# Nanobody design review: a PadR family transcriptional regulator

The target is a PadR family transcriptional regulator, possibly a single domain of it.

Target sequence: MKVTHSLALVALAMIQMNQEGDGYIWGYQLTKRSGVRSGVLYPQLDRMLAEGWLEDHWEERAADQKRPARRYYTLTDEGRIELGAVAHRVNTEPRFASMKGVFA

Starting nanobody, numbered sequentially along the chain: QVQLVESGGGLVQPGGSLRLSCAASGSSPNYLSRGWYRQAPGKQRELVAHINSYGRARYADSVKGRFTISRDNAKNTVYLQMNSLKPEDTAVYYCNERYRHPGAPYEEEDYVDDSWGQGTQVTVSS

Here is the predicted structure of the unmutated complex.
């Protein structure tokens, strides 16, 4: 997968979120953490799902719950490796210099 | 709406095999994944296997290596091949389809909903 500016932002946010908690990545938090809007974010997530970097999961709804369930994501072993490679390129390539201090 | 019809359940001896089918009538433009849950008497319903629209499958730990989920897009049908069946696999198996909630706001594309089949009984007994 080609490493674009938006993919780099999304990858760095995912890595940080995966380290900070239970490994559950929520799309609404990812838009905030990466600064990448839904219209660009969700095509990136679809590609990661198709490549097998992510798995999607669904909240269980209580019997009386009225709001719809939300989908959330986890990294696969392949995803961790591939996003680590993206993060390495962000830390070493000059074209990503503006990102290095945000998540490192 | 989408209707899910399961078939292929039955009585089988330990070590035996069954193949479940789940045919969907109609199409959902918001389709995300389809698969199987099961519920034994007195137990909570649990995930067995799901395959997403990209063909990626996931399995409960208790069935990995024994069950295989697959998809035939031409027939709009998902299959569960169950091998090396154990008495612990005895349950009602429900087909489940997951899709993006049709009323969800654009910025919250992760709101989802599901549809369920009526269930098919699988009994593993000597």
């Amino acid at each position: 997968m080609k490493v674009t500016h938006s993919l780099a932002l999304v990858a760095l946010a995912m890595i940080q979120m995966n380290q900070e908690g239970d490994g559950y990545i929520w799309g609404y938090q990812l838009t905030k953490r990466s600064g990448v809007r839904s219209g660009v974010l969700y095509p990136q997530l679809d590609r990661m799902l198709a490549e097998g970097w992510l798995e999607d999961h669904w909240e269980e709804r209580a019997a009386d719950q009225k709001r719809p369930a939300r989908r959330y994501y986890t990294l696969t072993d392949e995803g961790r490796i591939e996003l680590g490679a993206v993060a390495h390129r962000v830390n070493t390539e000059p074209r990503f210099a503006s990102m290095k201090g945000v998540f490192a | 709406q989408v209707q899910l019809v399961e078939s292929g359940g039955g009585l089988v001896q330990p070590g035996g095999s069954l193949r479940l089918s789940c045919a969907a009538s109609g199409s959902s433009p918001n389709y995300l994944s389809r698969g199987w849950y099961r519920q034994a008497p007195g137990k909570q319903r649990e995930l067995v296997a799901h395959i997403n629209s990209y063909g990626r499958a996931r399995y409960a730990d208790s069935v990995k290596g024994r069950f295989t989920i697959s998809r035939d897009n031409a027939k709009n049908t998902v299959y569960l091949q169950m091998n090396s069946l154990k008495p612990e696999d005895t349950a009602v198996y429900y087909c489940n389809e997951r899709y993006r909630h049709p009323g969800a706001p654009y910025e919250e594309e992760d709101y989802v909903d599901d549809s369920w089949g009526q269930g098919t009984q699988v009994t593993v007994s000597s």

All structures and binding outcomes here are computed predictions, not measurements.

## 1. Asp110→Ile

Binder Asp110, in CDR3, hydrogen-bonds to target Tyr42 and Tyr73, and makes both a salt bridge and a backbone hydrogen bond with target Arg71. The mutant ranks far worse than the starting design, which remains the incumbent. No reliable complex emerges, probably because isoleucine can supply neither the charge nor the side-chain hydrogen bonds.

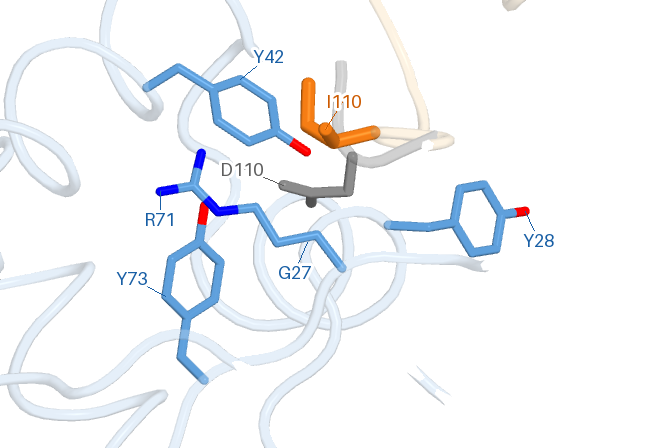
Asp110→Ile near target Tyr42, Arg71 and Tyr73, with the old side chain gray, the new one orange and target residues blue. The close-ups each come from a single predicted structure, whose polar contacts are dashed; the text goes by what most predictions agree on, which may be fewer bonds.

## 2. Tyr54→His

In CDR2, binder Tyr54 rests against target Leu49 and Ala50, on a helix. Histidine ranks about the same and is not kept. It preserves both contacts and adds a hydrogen bond to target Asp46, whose benefit may be offset by the smaller, more polar ring.

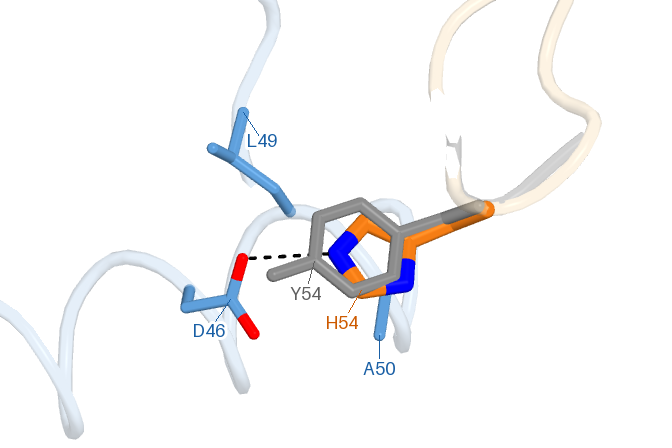
Tyr54→His beside target Asp46, Leu49 and Ala50.

## 3. Val112→Gln

Binder Val112, in CDR3, touches target Trp58 and Ala69 and pairs its backbone with that of Ala69. Glutamine is predicted to bind far more weakly, and the incumbent stays. The mutant has no dependable placement; a flexible polar amide is probably a poor partner for these nonpolar surfaces.

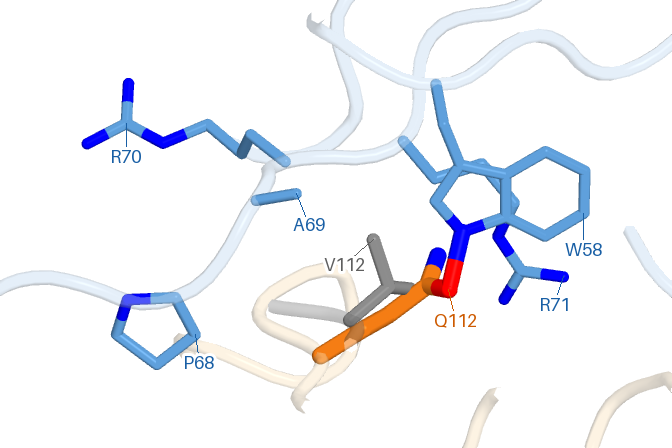
Val112→Gln with target Trp58, Ala69 and Arg71.

## 4. Glu109→Tyr

The CDR3 residue Glu109 lies against target Tyr42. This mutant ranks better and becomes the incumbent. Tyr109 keeps that contact, and binder Tyr106 now reaches target Ser38 and Tyr42, although binder Arg56 loses its hydrogen bonds to the backbone of target Ala50 and Glu51. Gathering aromatic rings around Tyr42 plausibly outweighs that loss.

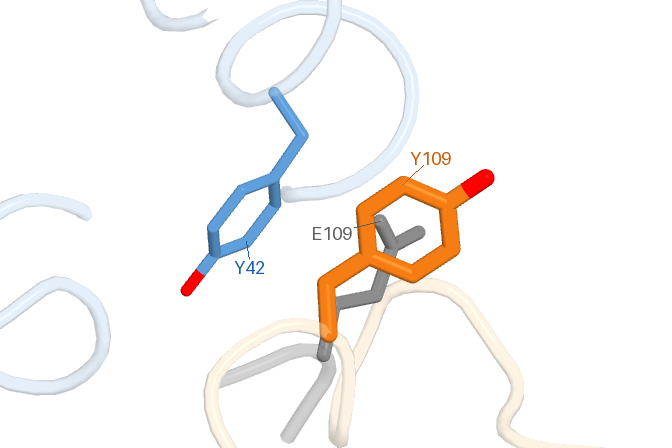
Glu109→Tyr next to target Tyr42.

## 5. Val112→Leu

Leucine adds one carbon to binder Val112, which contacts target Trp58 and Ala69. Predicted binding is weaker, so valine stays. Leu112 retains Trp58 and the backbone hydrogen bond but no longer packs against Ala69, suggesting that shape matters here as well as hydrophobicity.

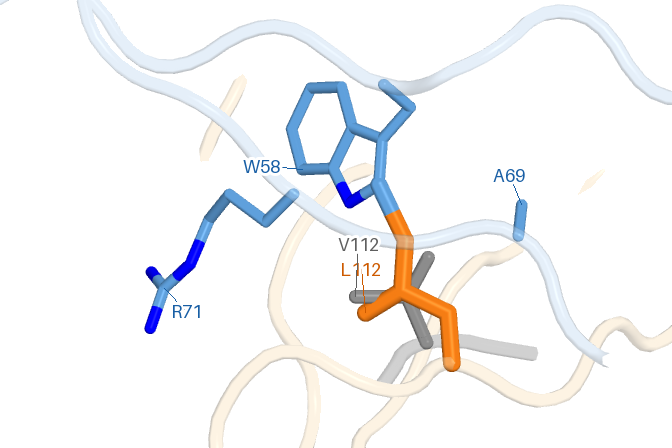
Val112→Leu among target Trp58, Ala69 and Arg71.

## 6. Asp110→Ile

This replacement returns in the Tyr109 background, where binder Asp110 still links target Tyr42, Arg71 and Tyr73. Again it ranks far worse and is dropped. The model finds no convincing arrangement, so the added aromatic packing apparently cannot make up for the carboxylate.

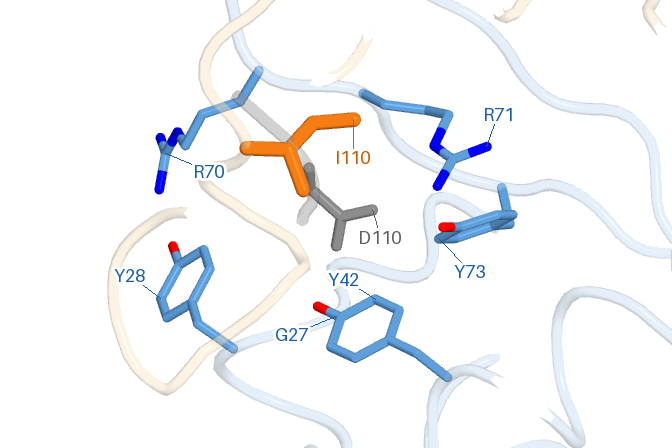
Asp110→Ile with target Tyr42, Arg70, Arg71 and Tyr73.

## 7. Ser33→Arg

Binder Ser33, in CDR1, sits against target Trp58. The mutant ranks far below the incumbent and is discarded. Its binding mode is uncertain, but a long, charged side chain may simply not fit where serine does.

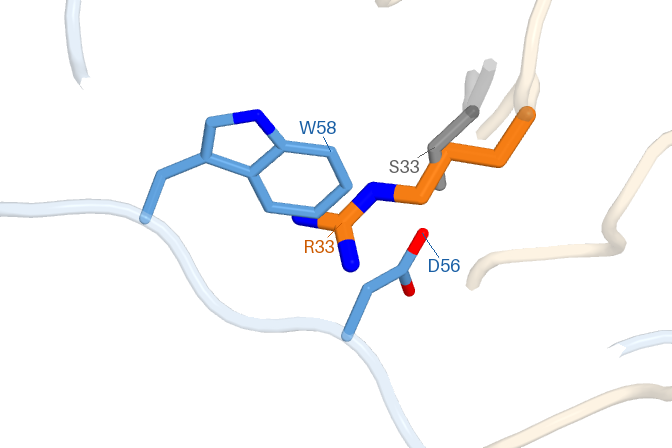
Ser33→Arg near target Asp56 and Trp58.

## 8. His101→Asp

In CDR3, binder His101 only grazes target Pro68. The ranking is essentially unchanged, and histidine is retained. Asp101 makes no persistent contact with the target, consistent with a peripheral position that contributes little.

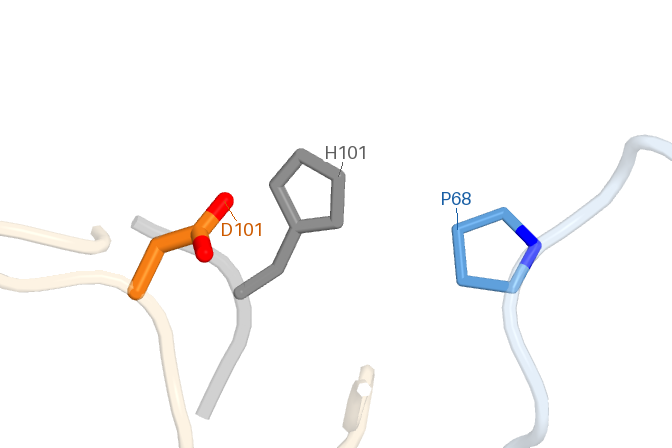
His101→Asp beside target Pro68.

## 9. Tyr111→Ser

The ring of binder Tyr111, in CDR3, lies against target Arg70. Serine is predicted to bind more weakly and is not adopted. It touches target Pro68 instead; binder Tyr106 also loses target Tyr42, while binder His50 gains target Trp58. Removing the ring probably leaves too little surface against this target loop.

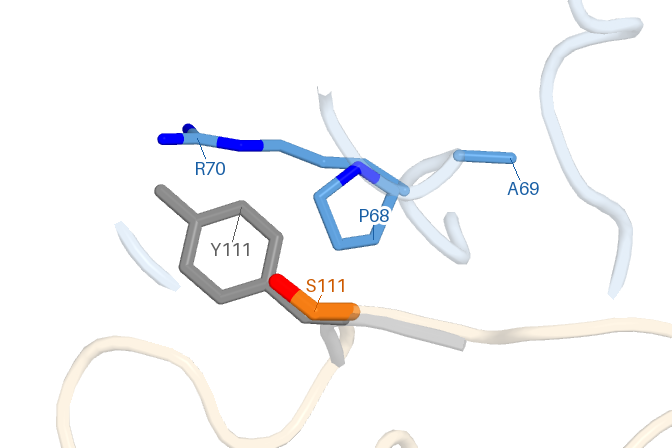
Tyr111→Ser with target Pro68, Ala69 and Arg70.

## 10. Arg100→Tyr

Binder Arg100, in CDR3, sits close to the like charge of target Arg71. With tyrosine the design ranks far worse, leaving the incumbent in place. No trustworthy complex is predicted. The contacts do not explain this, since removing a repulsion should help; arginine may support the loop's shape, or the ring may not fit.

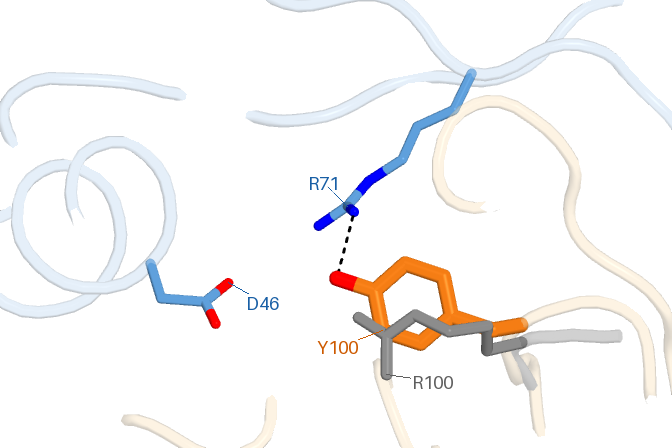
Arg100→Tyr near target Asp46 and Arg71.

## 11. Arg56→Leu

In the incumbent, the CDR2 residue Arg56 makes only glancing contact with target Gly52. Leucine ranks worse and is set aside. It brushes target Leu49, and binder Leu32 gains contact with target Trp58. These changes do not account for the decline, though losing a positive charge near target Glu55 could contribute.

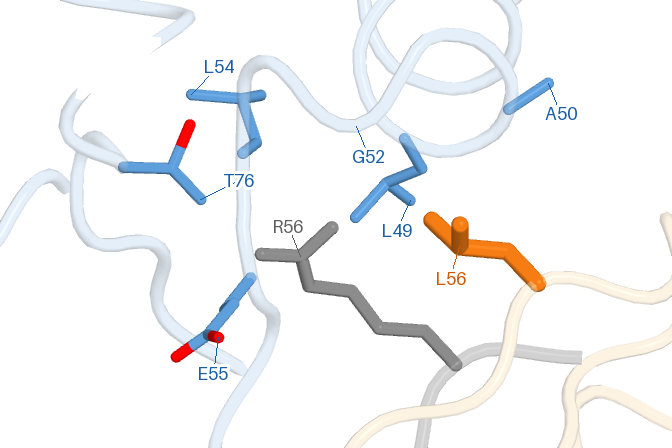
Arg56→Leu with target Leu49, Gly52 and Glu55.

## 12. Arg98→Phe

Near the start of CDR3, binder Arg98 packs against target Trp58. The mutant is predicted to bind far more weakly, so arginine stays. The nanobody cannot be placed with confidence. A rigid, uncharged ring may be unable to reproduce the way a flexible cation lies against tryptophan.

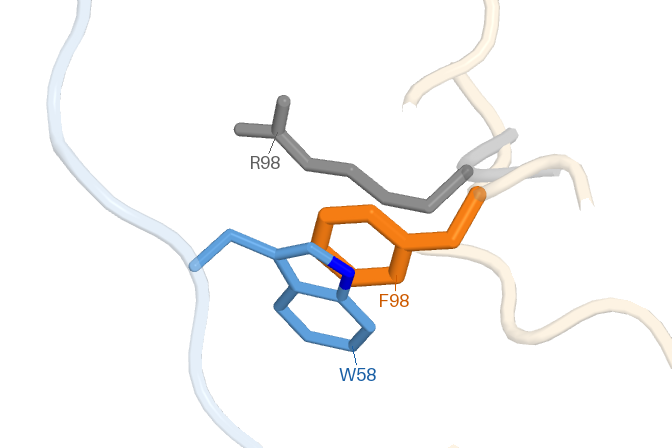
Arg98→Phe beside target Trp58.

## 13. Asp110→Tyr

Tyrosine takes the place of binder Asp110 and its bonds to target Tyr42, Arg71 and Tyr73. The result ranks far worse and is not carried forward. As with isoleucine, no credible complex forms in the model, suggesting that a hydroxyl on a bulky ring cannot stand in for a compact negative charge.

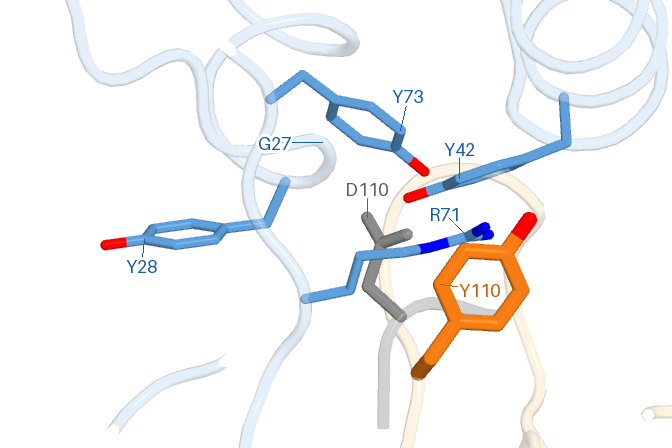
Asp110→Tyr among target Tyr42, Arg71 and Tyr73.

## 14. Arg98→Lys

This replacement keeps the positive charge of binder Arg98, which contacts target Trp58. It is predicted to bind more tightly and becomes the incumbent. Lys98 holds the same contact, and binder His50 now meets Trp58 too. The slimmer cation may let neighboring residues settle around the indole ring.

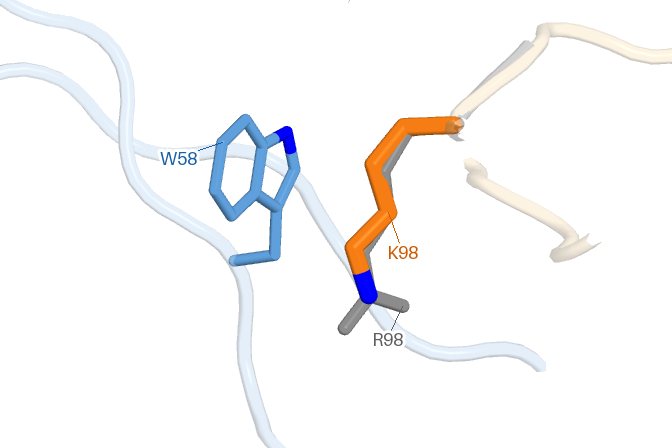
Arg98→Lys beside target Trp58.

## 15. Tyr111→His

Binder Tyr111 now touches target Pro68 and Arg70 and hydrogen-bonds to the latter. Histidine ranks level with the incumbent, which is kept. His111 contacts only Pro68. Because both serine and histidine lose Arg70 but only serine ranks worse, having a ring may matter more than that particular contact.

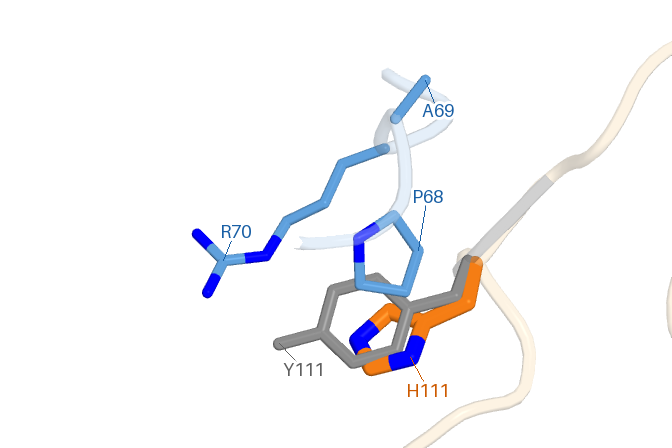
Tyr111→His with target Pro68, Ala69 and Arg70.

## 16. Val112→Trp

In the incumbent, binder Val112 touches target Trp58 and Arg71 and keeps its backbone bond to target Ala69. The mutant ranks better and takes over as incumbent. Trp112 preserves these interactions, adds packing against target Ala69 and Arg70, and hydrogen-bonds to the Arg70 backbone. Target Trp58 gains binder Leu32 as a partner while losing binder His50 and Arg58. The broad, flat indole probably spans this surface in a way that leucine and glutamine cannot.

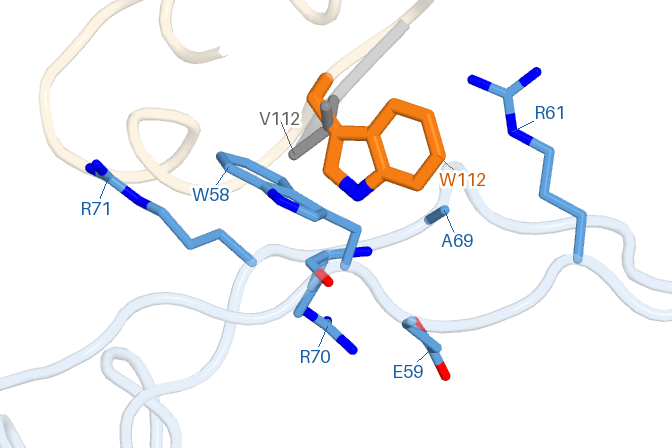
Val112→Trp with target Trp58, Ala69, Arg70 and Arg71.

## 17. Ser33→Tyr

An aromatic ring replaces binder Ser33 where it meets target Trp58. The ranking falls far below the incumbent's, and serine remains. The predicted complex is unreliable, as it is with arginine. Two chemically different large residues faring alike points to limited room.

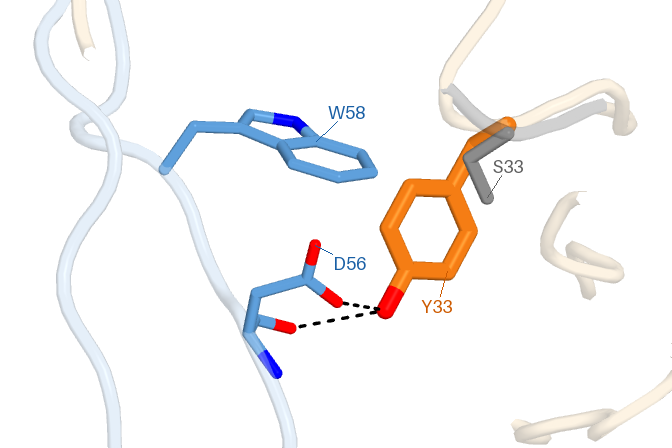
Ser33→Tyr near target Asp56 and Trp58.

## 18. Trp112→Lys

Binder Trp112 spans target Trp58, Ala69, Arg70 and Arg71. Lysine is predicted to bind far more weakly, so tryptophan is retained. No well-defined binding mode results. Lysine gives up the flat packing surface and brings a positive charge near two target arginines, and both probably count against it.

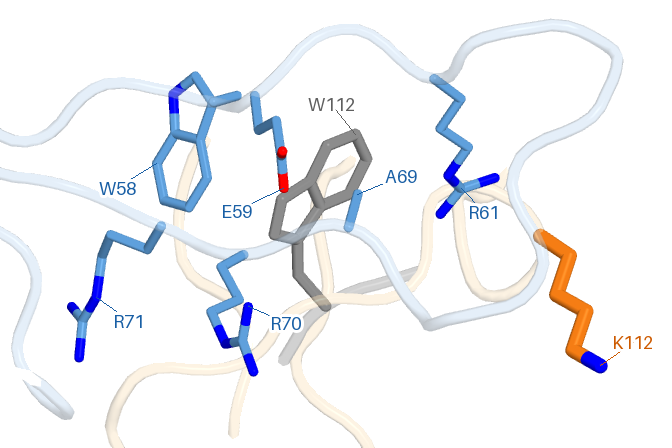
Trp112→Lys with target Trp58, Ala69, Arg70 and Arg71.

## The final design and what the target favors

The best design carries Arg98→Lys/Glu109→Tyr/Val112→Trp. It ranks far better than the start, and its interface is predicted with confidence.

Final sequence: QVQLVESGGGLVQPGGSLRLSCAASGSSPNYLSRGWYRQAPGKQRELVAHINSYGRARYADSVKGRFTISRDNAKNTVYLQMNSLKPEDTAVYYCNEKYRHPGAPYEEYDYWDDSWGQGTQVTVSS

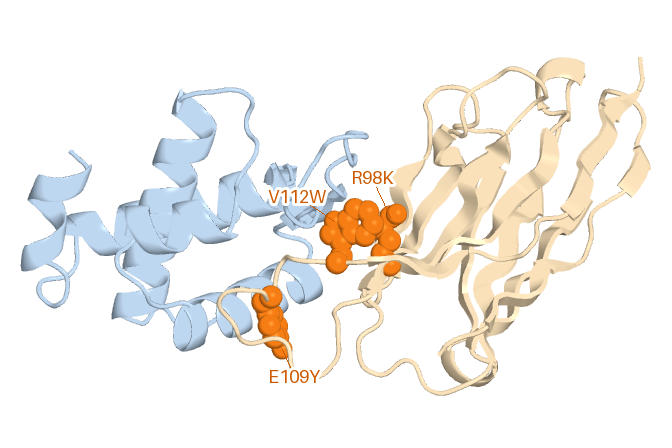
The final complex, with the target pale blue, the binder pale orange and side chains that differ from the start as orange spheres.

The predictions favor an interface carried mainly by CDR3. Binder Asp110 supplies a compact carboxylate to target Tyr42, Arg71 and Tyr73, and the backbones of binder residues 110 and 112 pair with target Arg71 and Ala69. Aromatic residues suit the surrounding positions: tyrosines at 106 and 109 against target Tyr42, tyrosine or histidine at 111 by target Pro68, and tryptophan at 112 between target Trp58 and the Ala69–Arg71 stretch.

Around target Trp58, the models prefer a small residue at binder position 33 and a flexible cation at 98, with lysine ahead of arginine. They also favor keeping binder Arg100, for unclear reasons, and binder Arg56, which forms a salt bridge with target Glu55 in the final complex. Binder positions 54 and 101 tolerate the one replacement tried at each.

The predictions argue against bulky uncharged residues at binder position 110, large side chains at 33, phenylalanine at 98, tyrosine at 100, leucine at 56, serine at 111, and leucine or flexible polar side chains at 112.